The target was a UPF0033 domain-containing protein: MRGLFAFRTILCQDKAMTHIIDARGHRCPVPTLKLRRYLAEQPAGTTVVLLADDPMAQIDVPHFCNQNSYLLLSTETAAEGWRFEICRAD

The starting antibody Fv, with each chain numbered sequentially, was: VH: EVQLVQSGAEVKKPGSSVKVSCKASGGSFSSSAISWVRQAPGQGLEWMGVIIADYGVIDYAQKFQGRVTITADESTSTAYMELSSLRSEDTAVYYCARFNPSSYDDDVPYWGQGTLVTVSS VL: NFMLTQPHSVSESPGKTVTISCTRSSGKLQPDDVQWYQQRPGSAPTTVIYRGNKRPSGVPDRFSGSIDSSSNSASLTISGLKTEDEADYYCQSQDSYSAIKVFGGGTKLTVL

Structure prediction before any mutation:
Amino acid sequence: MRGLFAFRTILCQDKAMTHIIDARGHRCPVPTLKLRRYLAEQPAGTTVVLLADDPMAQIDVPHFCNQNSYLLLSTETAAEGWRFEICRAD
Amino acid sequence: EVQLVQSGAEVKKPGSSVKVSCKASGGSFSSSAISWVRQAPGQGLEWMGVIIADYGVIDYAQKFQGRVTITADESTSTAYMELSSLRSEDTAVYYCARFNPSSYDDDVPYWGQGTLVTVSS
Amino acid sequence: NFMLTQPHSVSESPGKTVTISCTRSSGKLQPDDVQWYQQRPGSAPTTVIYRGNKRPSGVPDRFSGSIDSSSNSASLTISGLKTEDEADYYCQSQDSYSAIKVFGGGTKLTVL
């Protein structure tokens, strides 16, 4: 069974301009709902930045990425929140 | 009270650059989304770009990509917008504005007073 | 990208009610993503509605905002019109996936 799955080449594209979902001021699950809506419309390899300031986002965003096979490329702490960089790997 | 104070009016020649400043007081500058919006005489509002300094976010409208540079100096709570290769069509009032998403009552969008930039030969 | 379409002008008599529409061209208009600004001649815009239907402190309760999902539009309603309400009004919304701000073309309100 495991030998029948091919690993996909993961290609996370660096875009000429930053695409940002600013979900600060919202409590979970709103930040991950916004992320779901955006990434559902995007091709494989798309990279997005999510801003959030609900402390639960530190748990919910990684969990969301794991459940959807998205790559969490980075999590950076700001003074009042977090910046997440995420790639749709497909 | 949040306050945004902009630099004074400027007269520029075609082909030159202009740099407009926007000093914030009375709120958190570094986490604020500071946008730049311009308005040509008799025309509507046109979004140019945004900076969120503490989050390392800078983004530009497609129309201005390559000509606009938005920066911030967190130590002075001042945002800057520089527009290069000026043309007569760039004659406008340039506003800075704070547009934070919010679940809090005091995150109402606020506007600077505007900076008239006139581009003429 | 999307566009926000407003009527170019509206007019109404003092004491009456006016509604200014703002229709989004593509993608869903989210209730919390709509602002309305008032701009008098020679002045910076000021916020009269934010997050779809909220009023900043100092804005009279005769100003209200609403969202109609079926027409993908927002509305600014001004009841009990006063001559001081004569101004340009802009809706503004956010791109569904970024911090990009989109303005409507503006509506000139004349109070006759």

All structures and outcomes described here were predicted by computation, and none was measured in an experiment.

The first variant carried heavy I52W in CDR-H2, where isoleucine had only grazed target Asp22, Arg24 and Leu51. With this replacement, the complex was predicted to be far less stable, and the starting design remained the template. The variant could not be placed reliably on the target, possibly because the large indole ring did not fit the space available.

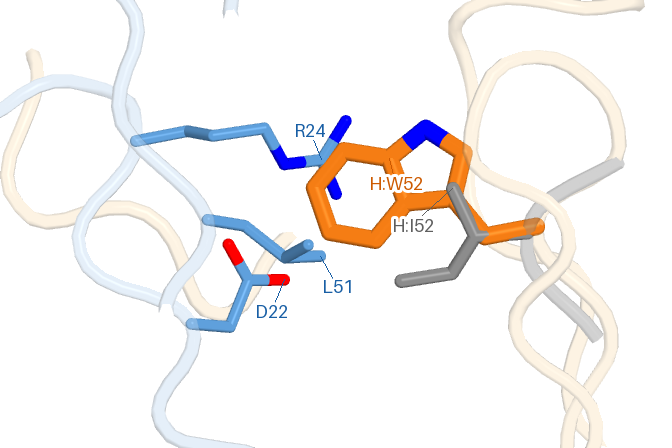
Heavy I52W is overlaid on the earlier design's pose, with the old side chain in gray, the new one in orange, and target Asp22, Arg24 and Leu51 in blue. Here and below, any dashes link polar atoms that lie close in one sampled model; the text goes by what most predictions agree on, which may be fewer bonds.

Heavy D59N replaced a CDR-H2 aspartate that rested against target Ile20. The predicted interaction benefited, and this variant became the template. The asparagine only brushed target Thr18 and Ile20, while light Tyr97 gained packing against target Lys34, and light Ala99 against target Ile20. A neutral amide probably cost less than a carboxylate to shield from water beside a hydrophobic side chain.

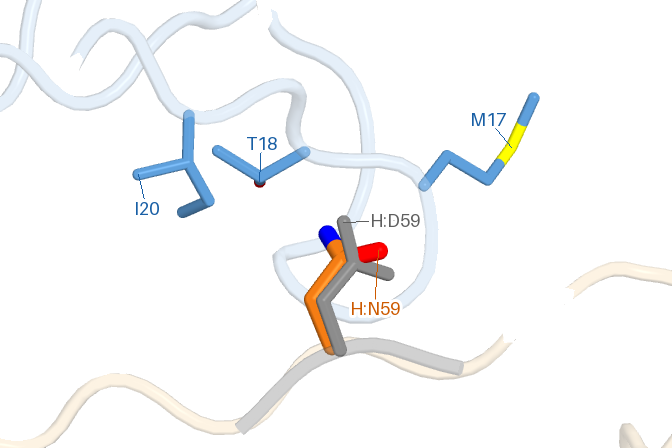
Heavy D59N is shown with target Met17, Thr18 and Ile20.

Light Y97F removed the hydroxyl from a CDR-L3 tyrosine that leaned on target Lys34. The model suggested that affinity stayed about where it was, so the template was kept. The phenylalanine lay against target Ile21, Asp22, Ala23, His26, Val30 and Lys34, with a hydrogen bond between its backbone and that of Asp22. Broader contact alone was evidently no guarantee of improvement.

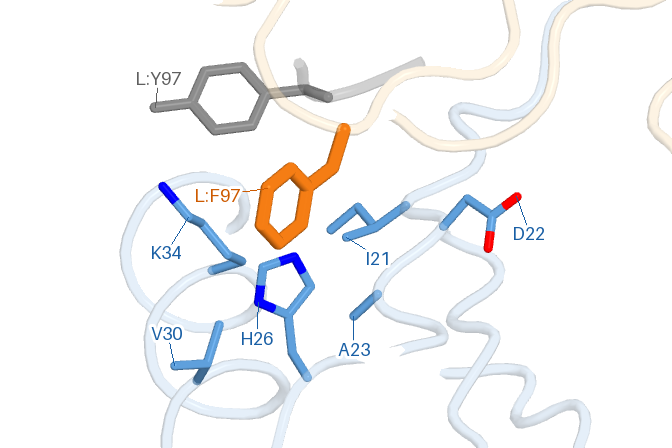
Light Y97F is shown with target Ile21, Asp22, Ala23, His26, Val30 and Lys34, with the old binder overlaid on the new pose.

The next variant combined heavy D54G, heavy D105K and light Y97L. Heavy Asp54 had touched target Ala78 and hydrogen-bonded to the Ala79 backbone, heavy Asp105 in CDR-H3 had no consistent partner, and light Tyr97 had met target Lys34. Together the replacements were predicted to make a far tighter binder, and all were carried forward.

Heavy Gly54 formed a backbone-to-backbone hydrogen bond with target Ala79, which neighbouring heavy Tyr55 now also engaged. Heavy Lys105 made a salt bridge with target Glu80. Light Leu97 settled against Lys34, Arg37 and Tyr38 on the target helix, its backbone bonding to target His19. Complementary charge, a closer-fitting loop and better helix packing were all plausible contributors, but their effects could not be separated.

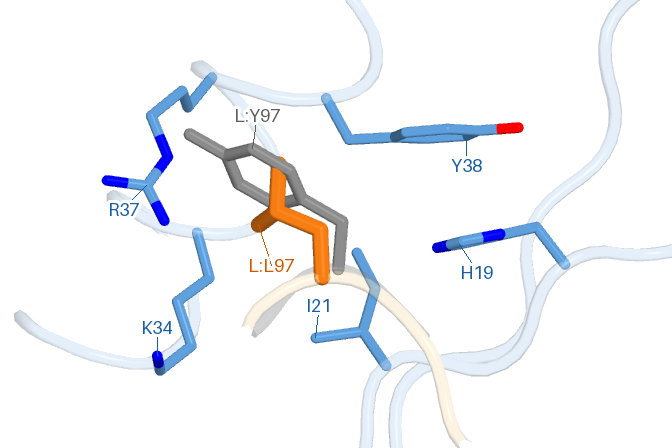
Light Y97L is shown with target His19, Ile21, Lys34, Arg37 and Tyr38.

Heavy S30L enlarged a CDR-H1 serine that just reached target Ala79. Predicted association was on par with the template, and the replacement was not retained. Leucine packed against Ala79, and heavy Ser31 gained a hydrogen bond to target Glu80. Extra hydrophobic contact at this spot apparently added little.

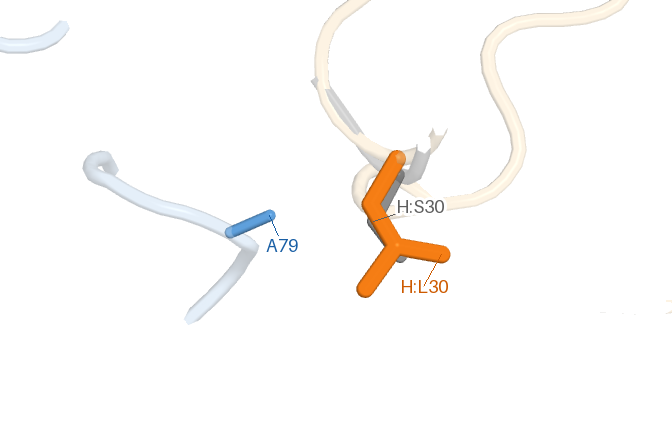
Heavy S30L is shown beside target Ala79.

Heavy Y104R, light G52A and light L97F were introduced together. Heavy Tyr104 had lain against target Arg24 and hydrogen-bonded to Glu80, light Gly52 had no lasting target contact, and light Leu97 had sat on the target helix. The combination produced far weaker predicted binding and was set aside. Light Phe97 kept the helix contacts and light Ala52 stayed uninvolved, but heavy Arg104 only skimmed target Asp53, and heavy Ser103 lost hydrogen bonds to target Arg24 and His26. Disruption of CDR-H3 was a likely cause, although it was not isolated.

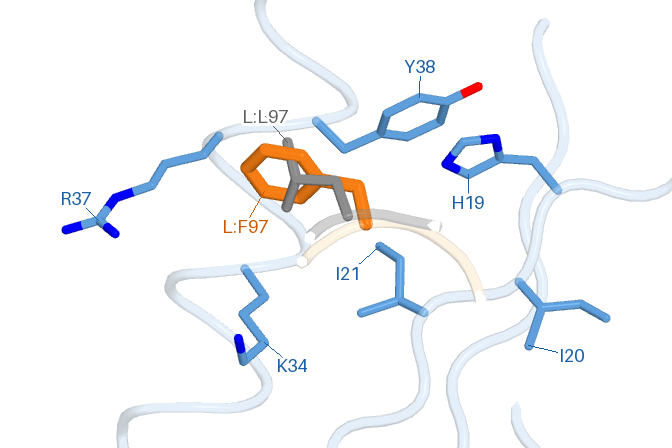
Light L97F is shown with target His19, Ile20, Ile21, Lys34, Arg37 and Tyr38.

Another variant joined heavy I52F, heavy P101Q and light L97E. Heavy Ile52 had lightly touched target Asp22, Arg24 and Leu51, heavy Pro101 had rested on Asp22, and light Leu97 had covered part of the target helix. With these replacements, the modelled complex was far less stable, and the template stood.

Heavy Phe52 made fuller contact, now including target Ile20, but heavy Gln101 hardly reached the target. Heavy Tyr55 lost target Ala79, and heavy Val57 lost target Leu51. Light Glu97 lay against target Lys34 and Arg37 without forming a salt bridge. The added ring may have displaced CDR-H2, or losing proline may have loosened CDR-H3.

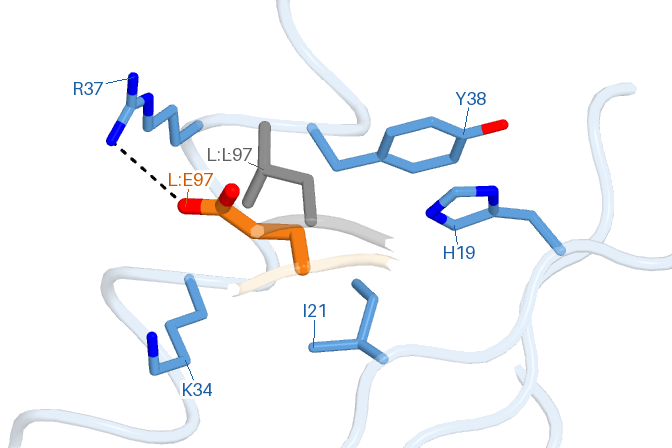
Light L97E is shown with target His19, Ile21, Lys34, Arg37 and Tyr38.

Heavy Y55H replaced a tyrosine nestled among target Arg24, Leu51, Ala78, Ala79, Gly81 and Trp82. It had hydrogen-bonded to the backbones of Ala79 and Gly81 and, through its own backbone, to target Arg83. The predicted interaction suffered greatly, and tyrosine was kept. No dependable pose emerged for the variant. The smaller, more polar histidine probably could neither fill the site nor reach the same backbone partners.

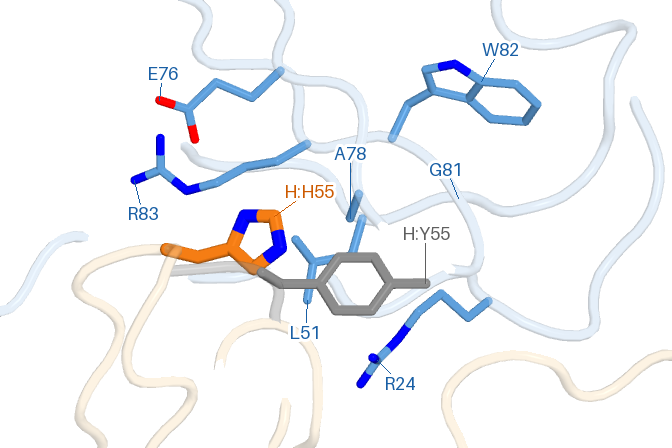
Heavy Y55H is shown with target Arg24, Leu51, Glu76, Ala78, Gly81, Trp82 and Arg83.

Heavy N100W altered a CDR-H3 asparagine in marginal contact with target Arg24. The model suggested far lower affinity than before, so the template was unchanged. Tryptophan found no stable partner on the target, and heavy Tyr104 lost its hydrogen bond to target Glu80, although heavy Ser31 gained one. The bulk may have distorted the loop without contributing any packing of its own to the interface.

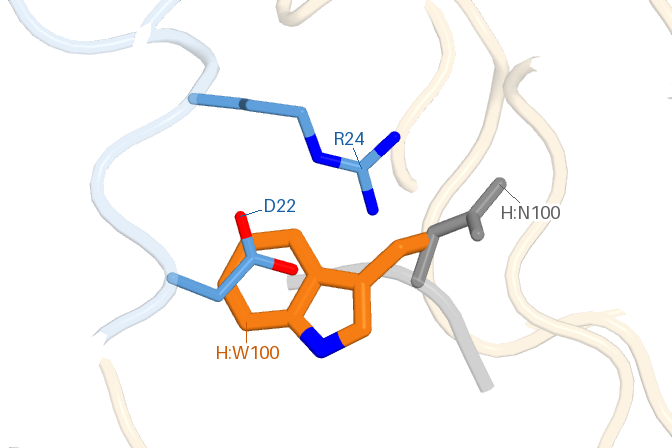
Heavy N100W is shown with target Asp22 and Arg24.

Light A99I extended a CDR-L3 alanine that had only grazed target Ile20. It was predicted to make a tighter binder, and the variant became the template. The isoleucine packed against Ile20 and formed a backbone-to-backbone hydrogen bond with it, while heavy Ile52 closed onto target Arg24. A branched hydrophobic residue probably suited this target strand because it both covered a nonpolar neighbour and favored an extended backbone.

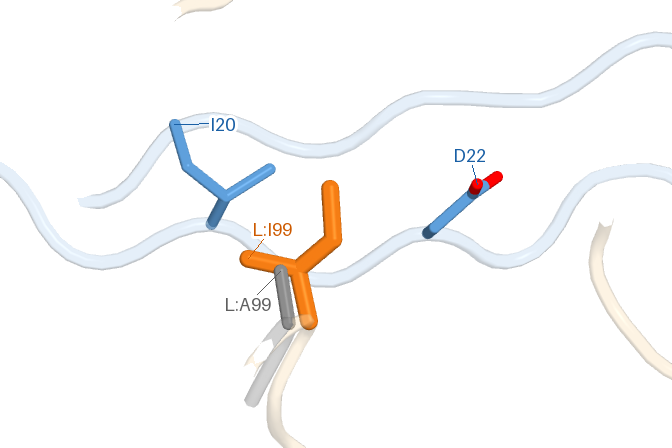
Light A99I is shown with target Ile20 and Asp22.

Heavy Y55M, heavy V57D and light S98K came as a set. Heavy Tyr55 had filled the site beside target Ala78 to Arg83, heavy Val57 had covered target Ile20 and Leu51, and light Ser98 had brushed target His19 and Ile20. Predicted association was strongly disfavored relative to the template, and none was retained. Without a trustworthy pose, contacts could not explain the result, though removing the aromatic ring and putting a charge on a hydrophobic patch were both plausible liabilities.

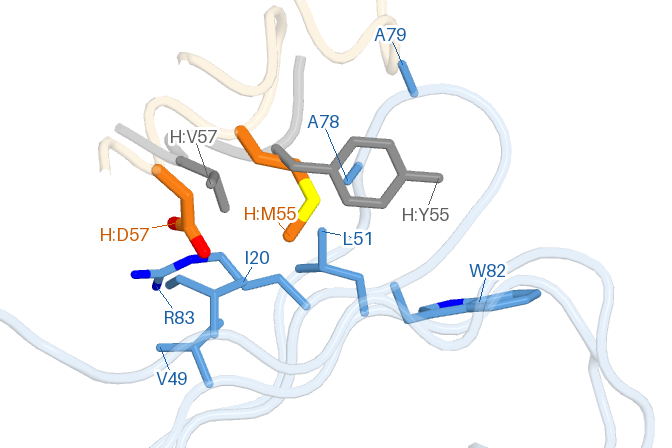
Heavy Y55M and V57D are overlaid on the earlier design's pose, with target Ile20, Val49, Leu51, Ala78, Ala79, Trp82 and Arg83.

Heavy Y104R was next combined with heavy K105E and light L97Y. Heavy Tyr104 had engaged target Arg24 and Glu80, heavy Lys105 had paired with Glu80, and light Leu97 had lain along the target helix. The result was far weaker computed binding, and the template stayed. Neither new heavy residue held on to the target, while light Tyr97 hydrogen-bonded to target Glu41 but lacked the bond to His19. Charge mismatch may have contributed, since arginine now occupied a position that had faced target Arg24, and glutamate one that had faced target Glu80.

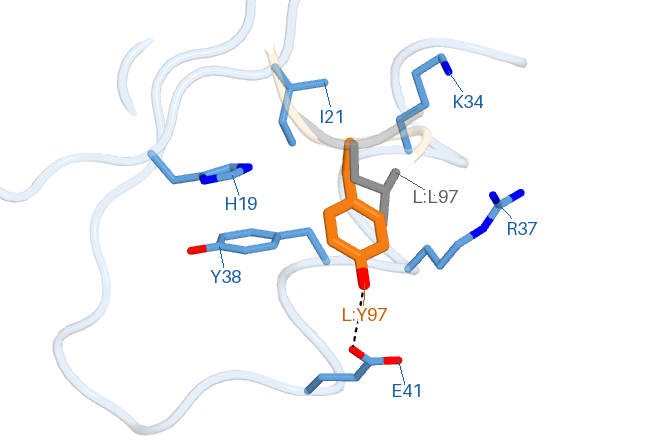
Light L97Y is shown with target His19, Ile21, Lys34, Arg37, Tyr38 and Glu41.

Light S96W replaced a serine that hydrogen-bonded to target Arg37 and, through its backbone, to target Lys34. Once the binder acquired tryptophan, the complex was expected to be far less stable, so serine remained. The ring lay against both target residues, but the hydrogen bonds disappeared, and heavy Asn59 lost its packing against target Met17. Bulk seemed a poor substitute for polar bonding at this basic patch.

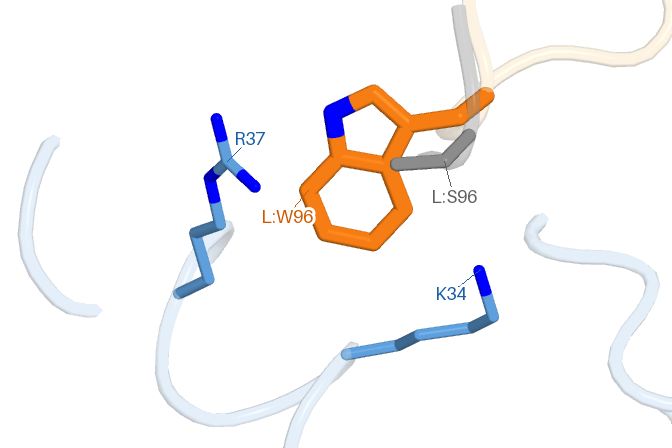
Light S96W is shown with target Lys34 and Arg37.

Heavy G54F added a side chain to the glycine whose backbone bonded to that of target Ala79. The predicted interaction suffered, and glycine was kept. Phenylalanine touched Ala79, but the backbone bond was lost, along with the hold of heavy Tyr55 on Ala79 and the salt bridge from heavy Lys105 to target Glu80. The ring probably kept this target loop from approaching closely, and new contacts elsewhere did not compensate.

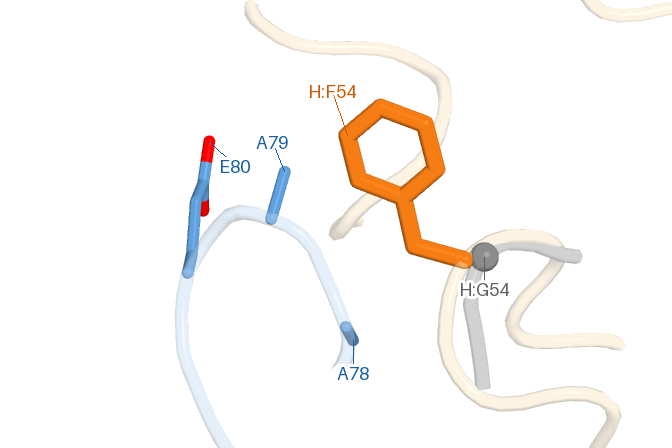
Heavy G54F is shown with target Ala78, Ala79 and Glu80.

Heavy S30D placed a negative charge where serine had skimmed target Ala79. The model suggested that affinity fell far below that of the template, which was retained. Aspartate touched Ala79 just as faintly, so local contacts did not explain the drop. Farther away, CDR-L3 gained contacts, while heavy Asn59 lost target Met17 and Thr18, and heavy Pro101 lost target Asp22. Since leucine had been tolerated here, repulsion from nearby target Glu80 was a likelier reason than size.

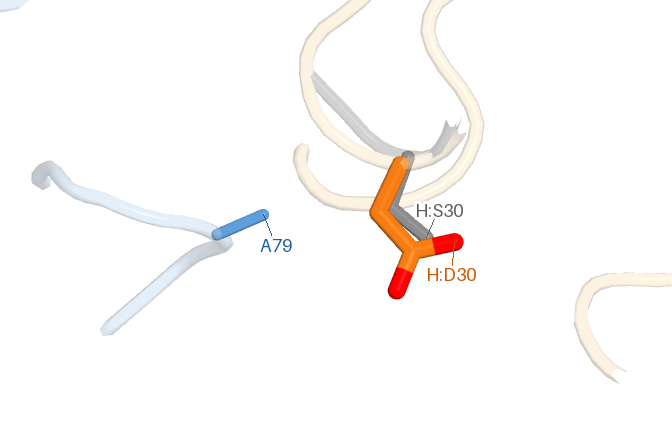
Heavy S30D is shown beside target Ala79.

Heavy S31I and Y55F were tried with light I99W. The backbone of heavy Ser31 had bonded to target Arg24, heavy Tyr55 had bonded to target Ala79, Gly81 and Arg83, and light Ile99 had paired with target Ile20. The replacements were predicted to make a far looser binder and were dropped.

Heavy Ile31 kept its backbone bond and pressed on target Glu80, whose salt bridge with heavy Lys105 disappeared. Heavy Phe55 retained most of the ring packing but, lacking a hydroxyl, lost the bonds to target Ala79 and Gly81. Light Trp99 traded the backbone bond with target Ile20 for a hydrogen bond to Asp22. The lost polar contacts probably mattered, though no single replacement could be blamed.

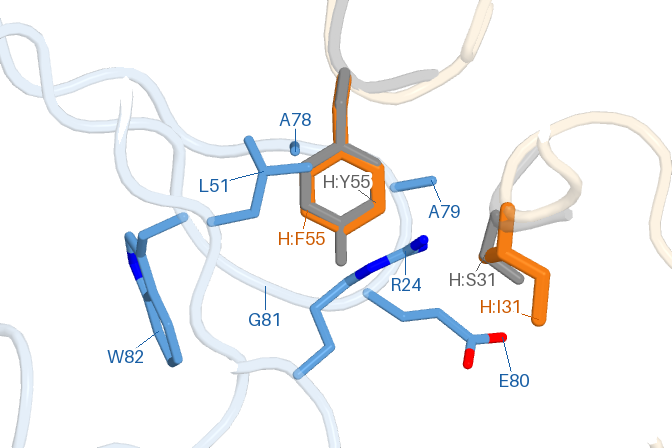
Heavy Y55F and S31I are shown with target Arg24, Leu51, Ala78, Ala79, Glu80, Gly81 and Trp82.

Heavy S103T added a methyl group to a CDR-H3 serine that hydrogen-bonded to the backbone of target Arg24 and touched Gly25 and His26. Predicted association was on par with the template, which stayed in place. Threonine kept only the His26 contact, and light Ile99 lost its backbone bond to target Ile20. The contacts did not reveal why these losses were tolerated.

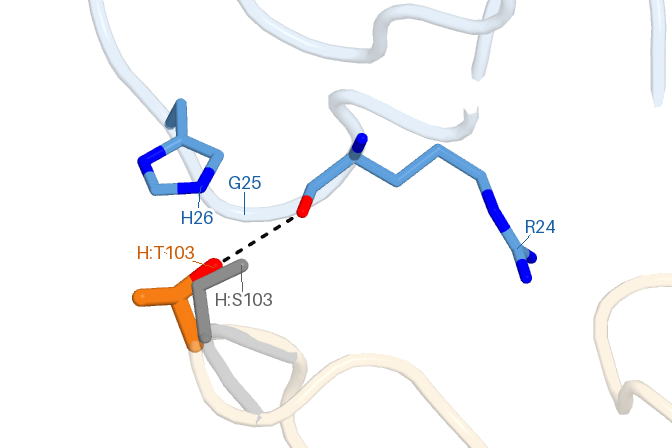
Heavy S103T is shown with target Arg24, Gly25 and His26.

The best design of the series carried heavy D54G, D59N and D105K with light Y97L and A99I. Its interface was modelled with confidence, and it was predicted to bind far better than the starting design. Its sequence was: VH: EVQLVQSGAEVKKPGSSVKVSCKASGGSFSSSAISWVRQAPGQGLEWMGVIIAGYGVINYAQKFQGRVTITADESTSTAYMELSSLRSEDTAVYYCARFNPSSYKDDVPYWGQGTLVTVSS VL: NFMLTQPHSVSESPGKTVTISCTRSSGKLQPDDVQWYQQRPGSAPTTVIYRGNKRPSGVPDRFSGSIDSSSNSASLTISGLKTEDEADYYCQSQDSLSIIKVFGGGTKLTVL

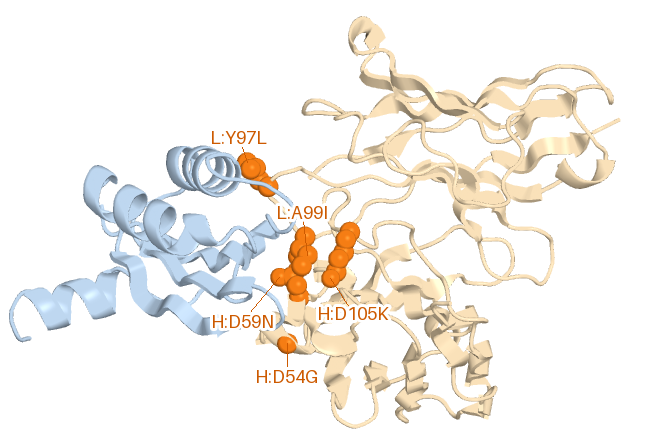
The whole final complex is shown with the target in pale blue, the binder in pale orange, and side chains that differ from the start as orange spheres.

Taken together, the predictions favored a binder anchored by heavy Tyr55, with its ring among target Arg24, Leu51 and Trp82 and its hydroxyl available to the backbone of the Ala79 to Gly81 loop. Glycine at heavy 54 and lysine at heavy 105, which arrived in the same variant, complemented that loop with a close backbone approach and a positive charge for target Glu80. Heavy Ile52, Pro101 and Tyr104 surrounded target Arg24, and either serine or threonine served at heavy 103.

Around target Ile20, the predictions favored uncharged side chains: valine at heavy 57, asparagine at heavy 59 and isoleucine at light 99. On the target helix they favored a small hydrogen-bonding serine at light 96, next to a hydrophobic residue at light 97, where leucine was retained but never tested alone.

They disfavored tryptophan at heavy 52, heavy 100 and light 96, phenylalanine at heavy 54, aspartate at heavy 30, and every variant that gave up heavy Tyr55 or Tyr104. Modest side chains that matched the local chemistry and preserved existing hydrogen bonds generally fared better in the models than added bulk.